# Fitting a nanobody to a helical patch on a Pedobacter transcriptional regulator

The chemical problem on this Pedobacter transcriptional regulator is that a small greasy patch sits among polar and charged groups. A binder has to cover an alanine and a phenylalanine near the end of a helix while accommodating the backbone and side chains around them.

Target sequence: MTNHIGQNIRSLRKKQNWSQEKVAKGLEISIPAYSKIETGITDINIDRLHQIAAFFNVSVVDILIDEQAGSKSQEQGMITELKAKLAKREEEYIQLQAKIIDLYEKLKKI

Starting nanobody: QVQLQESGGGLVQPGGSLRLSCTASESLSSLFNVGWYRQISGKERELVARIIGKAGITDYSDSVKGRFTITRDNTKNTVYLQMNSLKRGDTAVYYCNAIKLLPGGNEYIWGQGTQVTVSS

A model of the two together, with the target as the first chain:
Amino acid sequence: MTNHIGQNIRSLRKKQNWSQEKVAKGLEISIPAYSKIETGITDINIDRLHQIAAFFNVSVVDILIDEQAGSKSQEQGMITELKAKLAKREEEYIQLQAKIIDLYEKLKKI
Amino acid sequence: QVQLQESGGGLVQPGGSLRLSCTASESLSSLFNVGWYRQISGKERELVARIIGKAGITDYSDSVKGRFTITRDNTKNTVYLQMNSLKRGDTAVYYCNAIKLLPGGNEYIWGQGTQVTVSS
Repeated sequence: MTNHIGQNIRSLRKKQNWSQEKVAKGLEISIPAYSKIETGITDINIDRLHQIAAFFNVSVVDILIDEQAGSKSQEQGMITELKAKLAKREEEYIQLQAKIIDLYEKLKKI
Repeated sequence: QVQLQESGGGLVQPGGSLRLSCTASESLSSLFNVGWYRQISGKERELVARIIGKAGITDYSDSVKGRFTITRDNTKNTVYLQMNSLKRGDTAVYYCNAIKLLPGGNEYIWGQGTQVTVSS
């Protein structure tokens, strides 16, 4: 059983200098439940993963990719490409929303 | 679908203050994050401040800590950004943003933006 996801989540929390209690409150779960996520004891479903990504203001890819152990894995270039594609898709969503807003503003002038 | 409407932007002198408002078309309690981003001309959109979850955890970029304060009023479905000690570098289009958690992925919602200009 490996859980680089839990380690990445712990790293994100420590980077913000936040306690487990603070994160647990933000995710609306108990402190023990959150602790099990960081240690990898509890599986994380996709919806929880999206919630955690939103909480830390990162992409799901940033949580899934093991930046520290990537050198042991073989194709680092493939991992980097997939991360870029996921980030680009998220950026396209944001850009499309911005374009819709811009077009709406232009229509209001008529 | 959730809509966000910003107001409160304008022209202000350095050292001045403005308060931005963002009103949601539905209850703020249905939104996971609500906050503010800004786009300085020629730069990427960047986080300014946000309120996370029911607990109301605040998160500020380093460039605005101590000068800006984000608050919310759930009875008015409105989030406020009080901007004090404004600098010329704060000139930007400010966007309200919210994240709604949905099965299978998050919905990211953006307002139209409001211009803040800091100039003497």

All structures and binding effects here come from computational prediction, and none from a laboratory test. Numbering runs sequentially along each chain, without an antibody scheme. Each step makes one or two replacements in the incumbent, the best design so far.

## The helix face and its rim

Step 1 is F32L. In CDR1, the binder's Phe32 rests against target Gln51, Ala54 and Phe55. As far as predicted binding goes, F32L is detrimental. The variant has no reliable docked position, so any explanation is an inference: leucine is still greasy, but probably cannot cover this patch as a flat ring does.

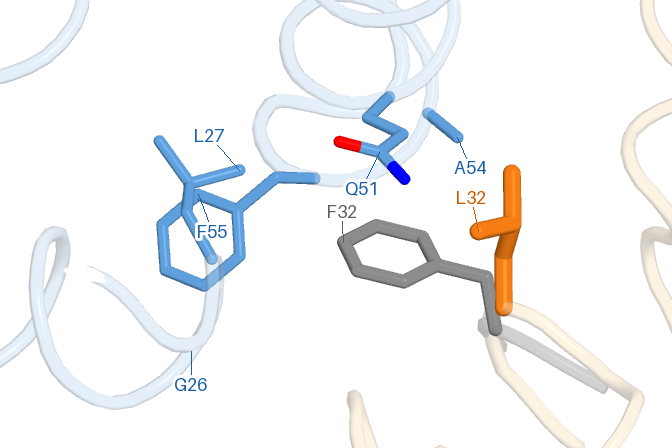
F32L near target Gln51, Ala54 and Phe55, with the old side chain in gray, the new one in orange and target residues in blue. Here and below, any dashes link polar atoms that lie close in one sampled model; a bond that most other predictions lack is treated as absent in the text.

Step 2 tries D59G in CDR2, where the binder's Asp59 lies against target Trp18. What D59G does, basically, is reduce predicted binding. The complex becomes uncertain. Glycine leaves no side chain to meet the indole and may also loosen the binder's backbone.

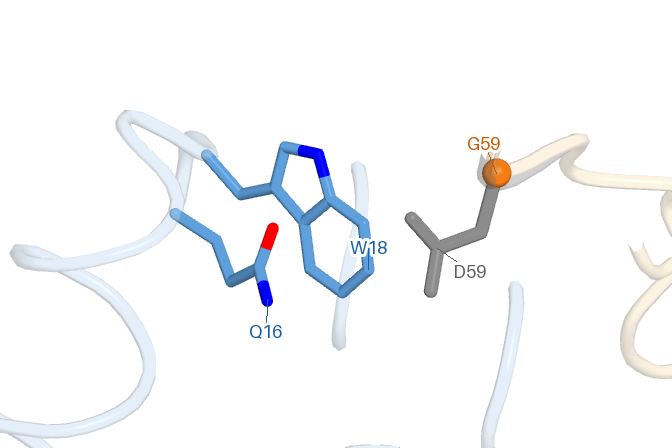
D59G beside target Gln16 and Trp18.

Step 3 pairs I99F+G105P in CDR3. The binder's Ile99 contacts target Ala54, while its Gly105 only grazes target His50. This variant gives a predicted affinity loss, with no dependable binding geometry. The ring might crowd the alanine, or proline might bend the loop unfavorably; the pair cannot tell us which.

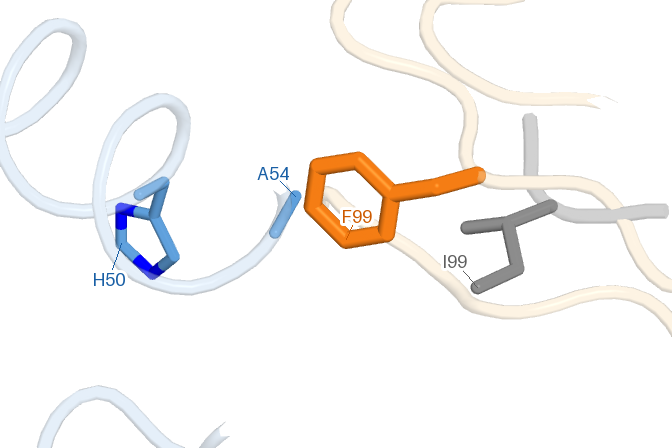
I99F with target His50 and Ala54.

Step 4 is N106K. The binder's Asn106, in CDR3, leans on target His50 and hydrogen-bonds to its backbone. Predicted binding under N106K is roughly preserved. Lys106 forms its own hydrogen bond to that histidine, and the binder's Gly104 backbone gains one too. This looks like an even trade of polar contacts, and the incumbent stays.

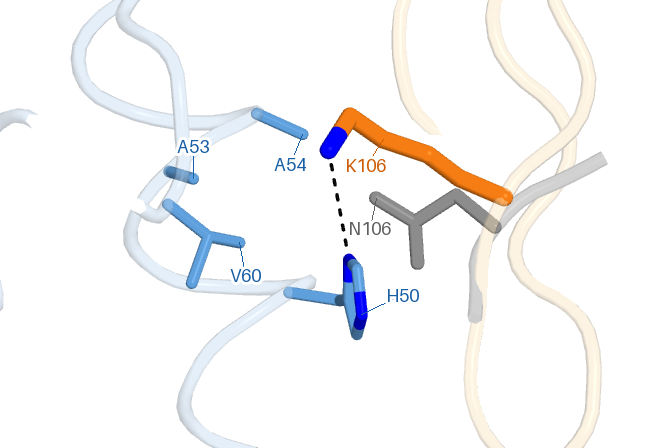
N106K near target His50, Ala53 and Ala54.

Step 5, F32N, returns to the binder ring covering target Gln51, Ala54 and Phe55. Given F32N, modelled binding drops, and no convincing complex emerges. A small polar amide is presumably a poor cover for this patch. Both it and leucine lack the aromatic ring, which may be the common cause.

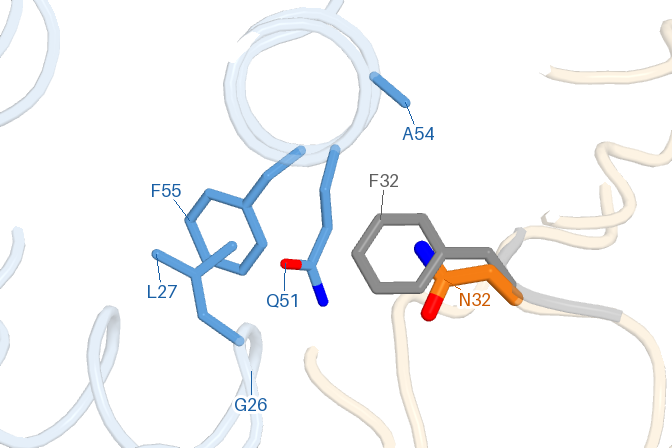
F32N facing target Gln51, Ala54 and Phe55.

## The helix end and the CDR2 flank

Step 6 combines R50K+Y108F. The binder's Arg50, in CDR2, hydrogen-bonds to the backbone of target Ala54 and Phe55 and lies against target Asn57. Its Tyr108, in CDR3, has no persistent target contact. For predicted binding, the pair is strongly detrimental, and the docking is unresolved. Lysine keeps the charge but lacks arginine's broad array of hydrogen-bond donors, which suits carbonyls exposed at a helix end. That is a plausible cause, although Y108F could contribute.

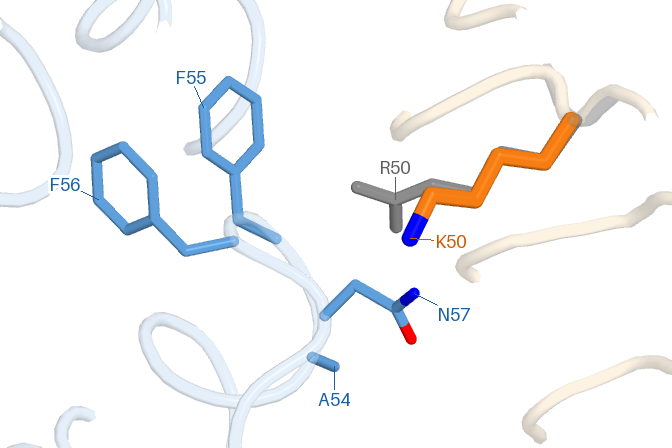
R50K by target Ala54, Phe55 and Asn57.

Step 7 is R50K+D59V, changing that same binder arginine and the aspartate beside target Trp18. The effect is to reduce predicted binding sharply, again without a trustworthy pose. Two large losses sharing R50K cast suspicion on the lysine, but this one also alters a position that was sensitive in step 2.

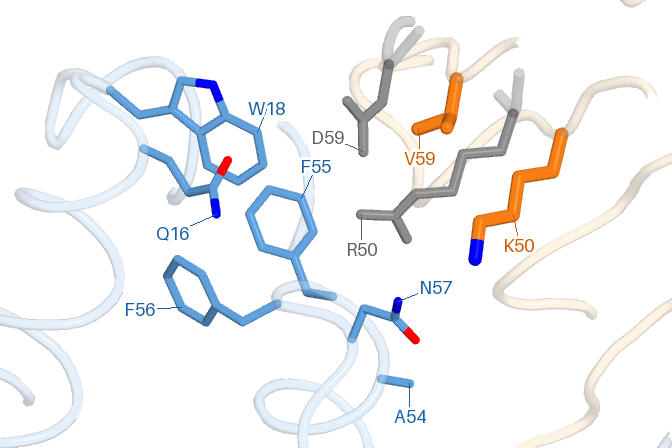
R50K+D59V with target Trp18, Ala54, Phe55 and Asn57.

Step 8 brings K54R+I109T. The binder's Lys54, in CDR2, touches target Glu28, while its Ile109, in CDR3, makes no lasting contact. The variant shows a predicted affinity gain and becomes the incumbent, so both replacements carry forward. Arg54 now forms a salt bridge with target Glu28, and Thr109 still has no steady partner. A guanidinium pairing with the carboxylate is the natural explanation, though an indirect effect of the threonine cannot be excluded.

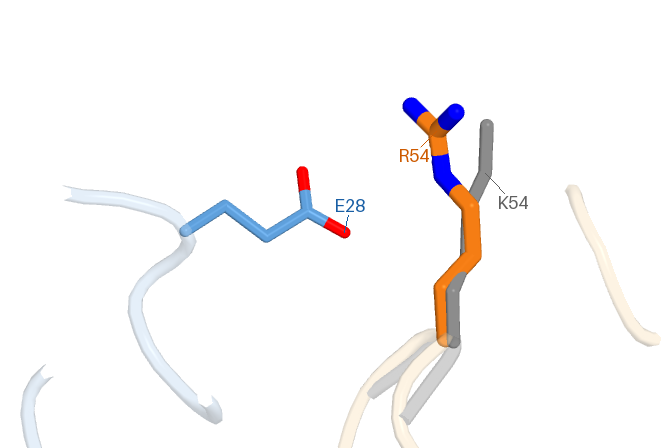
K54R next to target Glu28.

## Across the hydrophobic patch

Step 9 tries F32W+A55P. The binder's Phe32 sits on the Gln51, Ala54 and Phe55 patch of the target, and its Ala55, in CDR2, touches target Lys25. Predicted binding is severely impaired, and the variant cannot be placed with confidence. Tryptophan may be too bulky for the space, or proline may distort CDR2.

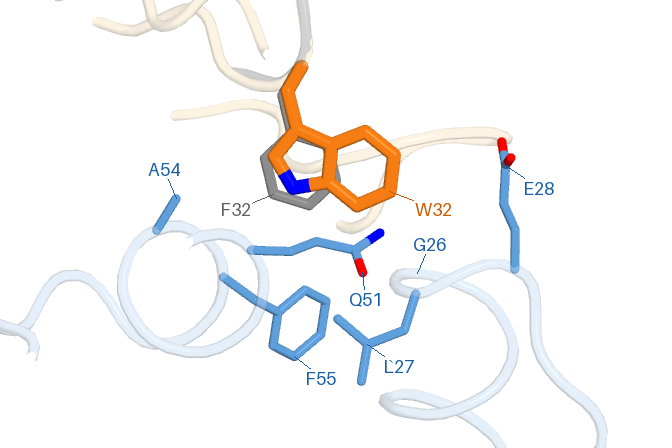
F32W near target Gly26, Gln51, Ala54 and Phe55.

Step 10 is F32Y+R50I, replacing both the binder ring on that patch and the binder arginine that bonds to the target backbone. With this pair, computed binding drops steeply, leaving no well-defined complex. Isoleucine's side chain cannot donate hydrogen bonds, which could account for the loss. The result says little about tyrosine by itself.

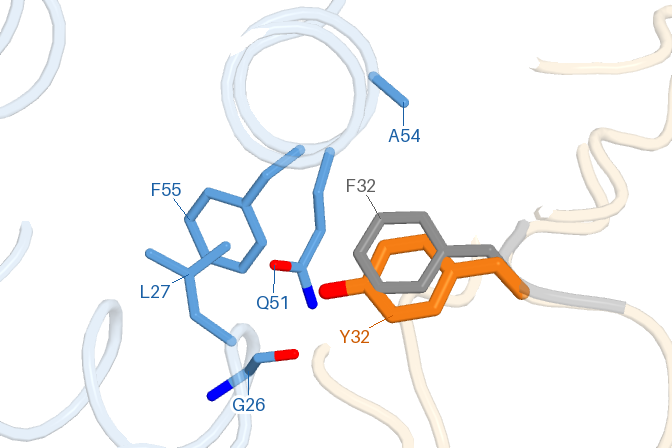
F32Y with target Gly26, Gln51, Ala54 and Phe55.

Step 11 tests R50L+G104Y. The binder's Arg50 holds the helix end, and the backbone of its Gly104, in CDR3, hydrogen-bonds to target Asp47. As far as modelled binding goes, this is very detrimental, and the orientation is left in doubt. Leucine would leave the target carbonyls without their partner, while tyrosine may disrupt a turn that needs glycine's flexibility.

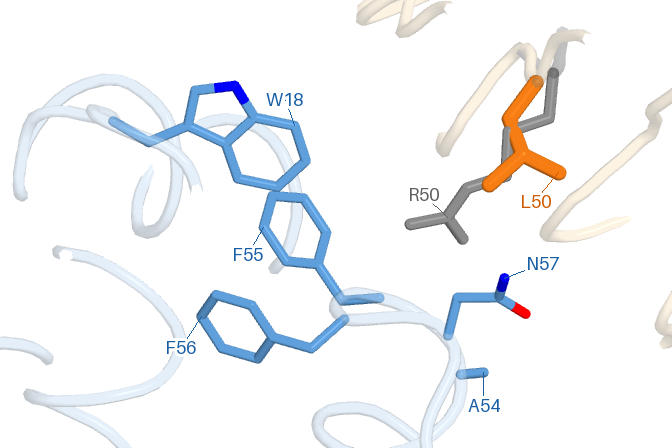
R50L near target Trp18, Ala54, Phe55 and Asn57.

Step 12 makes I52L+L101Q. The binder's Ile52, in CDR2, presses on target Phe55, and its Leu101, in CDR3, on target Gln51. What this pair does is greatly reduce predicted binding. No credible pose is available to explain it. Moving the branch point at position 52 could spoil a close fit, and glutamine gives up nonpolar surface at 101.

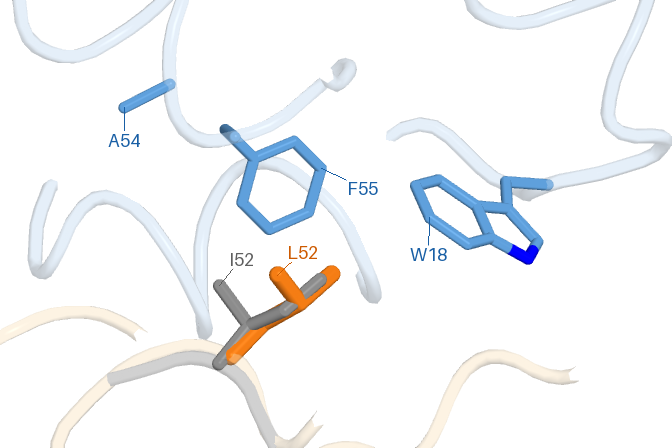
I52L beside target Trp18, Ala54 and Phe55.

## The outer contacts and CDR1

Step 13 is A55D+D59N, at the binder positions touching target Lys25 and Trp18, respectively. The result is a large predicted affinity loss, with no settled binding mode. An acid near a lysine looks attractive on paper, but burying a carboxylate without good pairing is costly. Alternatively, the binder may need the charge at position 59.

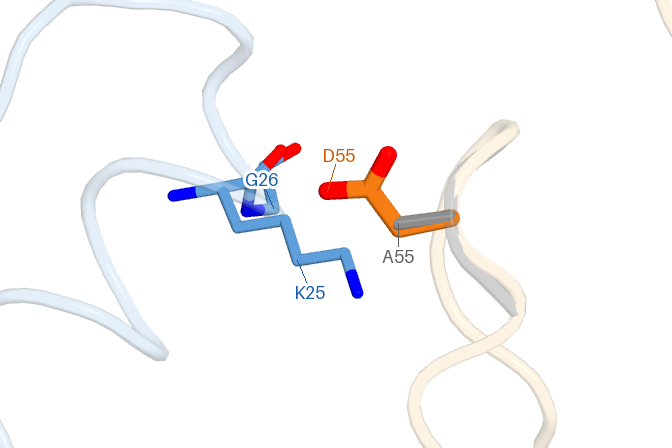
A55D by target Lys25 and Gly26.

Step 14 applies L101F+G104H in CDR3, where the binder's Leu101 meets target Gln51 and its Gly104 backbone bonds to target Asp47. Expected binding is impaired, and the arrangement of the chains is uncertain. Two added rings may be more than this loop can fit against the helix, though either could be responsible.

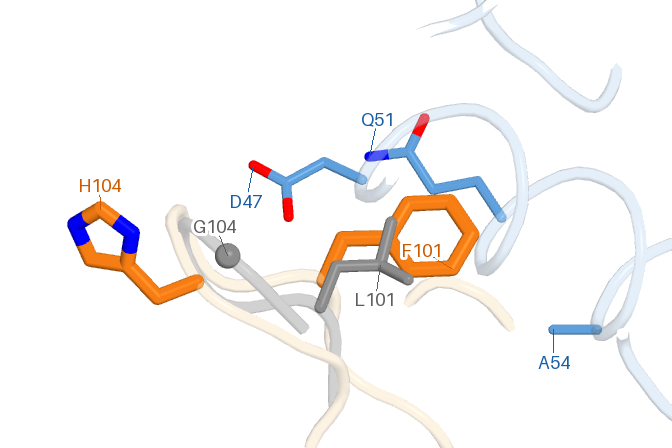
L101F+G104H with target Asp47, Gln51 and Ala54.

Step 15 pairs F32Y+N106S. The binder's Phe32 covers target Gln51, Ala54 and Phe55, and its Asn106 bonds to the backbone of target His50. Given these replacements, predicted binding rises, and both enter the incumbent. Tyr32 keeps the ring's contacts and adds a hydrogen bond to the backbone of target Gly26. Ser106 only brushes target His50, and the binder's Ile57 picks up target Lys25. The added hydroxyl is the likeliest source of the gain, though serine's share is not isolated. In hindsight, the loss in step 10 probably owed more to removing Arg50.

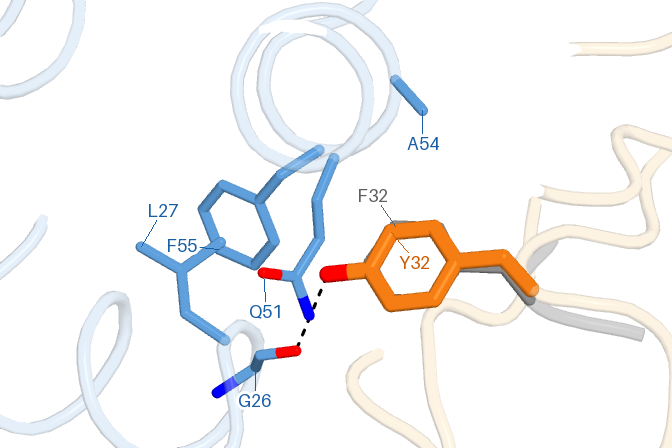
F32Y alongside target Gly26, Gln51, Ala54 and Phe55.

Step 16 is N33T in CDR1, where the binder's Asn33 hydrogen-bonds to the backbone of target Ala54. For predicted binding, N33T is beneficial, and it joins the incumbent. Thr33 hardly touches that alanine, while the backbone of the binder's Arg54 gains a hydrogen bond to target Glu28. The local contacts do not explain the gain; threonine may let the loops settle differently.

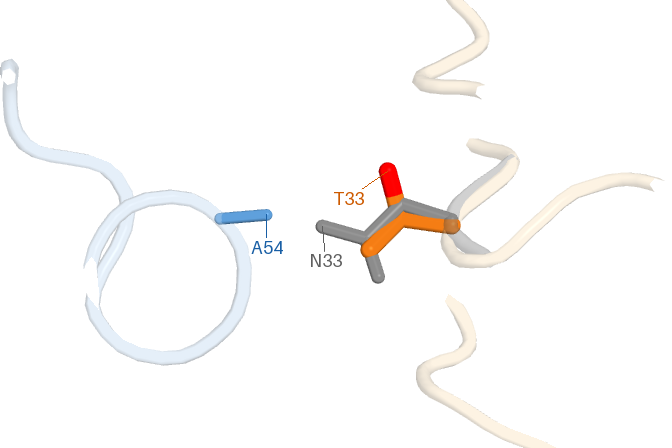
N33T next to target Ala54.

## The assembled interface

The best design carries F32Y+N33T+K54R+N106S+I109T. It is predicted to bind far better than the starting nanobody, with moderate confidence in the modelled interface.

Final sequence: QVQLQESGGGLVQPGGSLRLSCTASESLSSLYTVGWYRQISGKERELVARIIGRAGITDYSDSVKGRFTITRDNTKNTVYLQMNSLKRGDTAVYYCNAIKLLPGGSEYTWGQGTQVTVSS

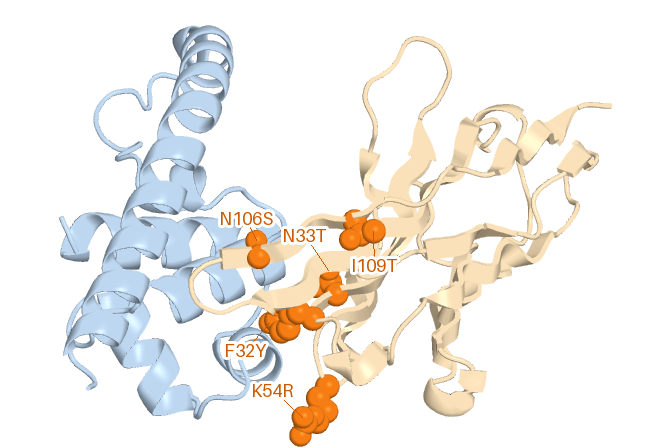
The whole final complex, with the target in pale blue, the binder in pale orange and side chains that differ from the start as orange spheres.

The predictions favor a close nonpolar cover over target Gln51, Ala54 and Phe55. That means a six-membered aromatic ring at binder position 32, preferably tyrosine reaching the backbone of target Gly26, supported by the binder's Ile52, Ile99 and Leu101. At the helix end they favor keeping binder Arg50: every variant without it is predicted to bind far worse, although each carries a second replacement.

Around the rim, the modelled binder sets Tyr37 against target Asn57, Asp59 against Trp18, Ile57 against Lys22 and Lys25, and the Gly104 backbone against Asp47. Arginine is favored at binder position 54, though in the final model its link to target Glu28 is a backbone hydrogen bond rather than the earlier salt bridge. Threonine is preferred to asparagine at binder position 33, and 106 appears to tolerate several polar side chains.

The predictions argue against losing the binder's ring at 32 or its side chain at 59. On the weaker evidence of paired replacements, they also discourage tryptophan at 32, proline at 55 or 105, an acid at 55, and added bulk at 99, 101 or 104.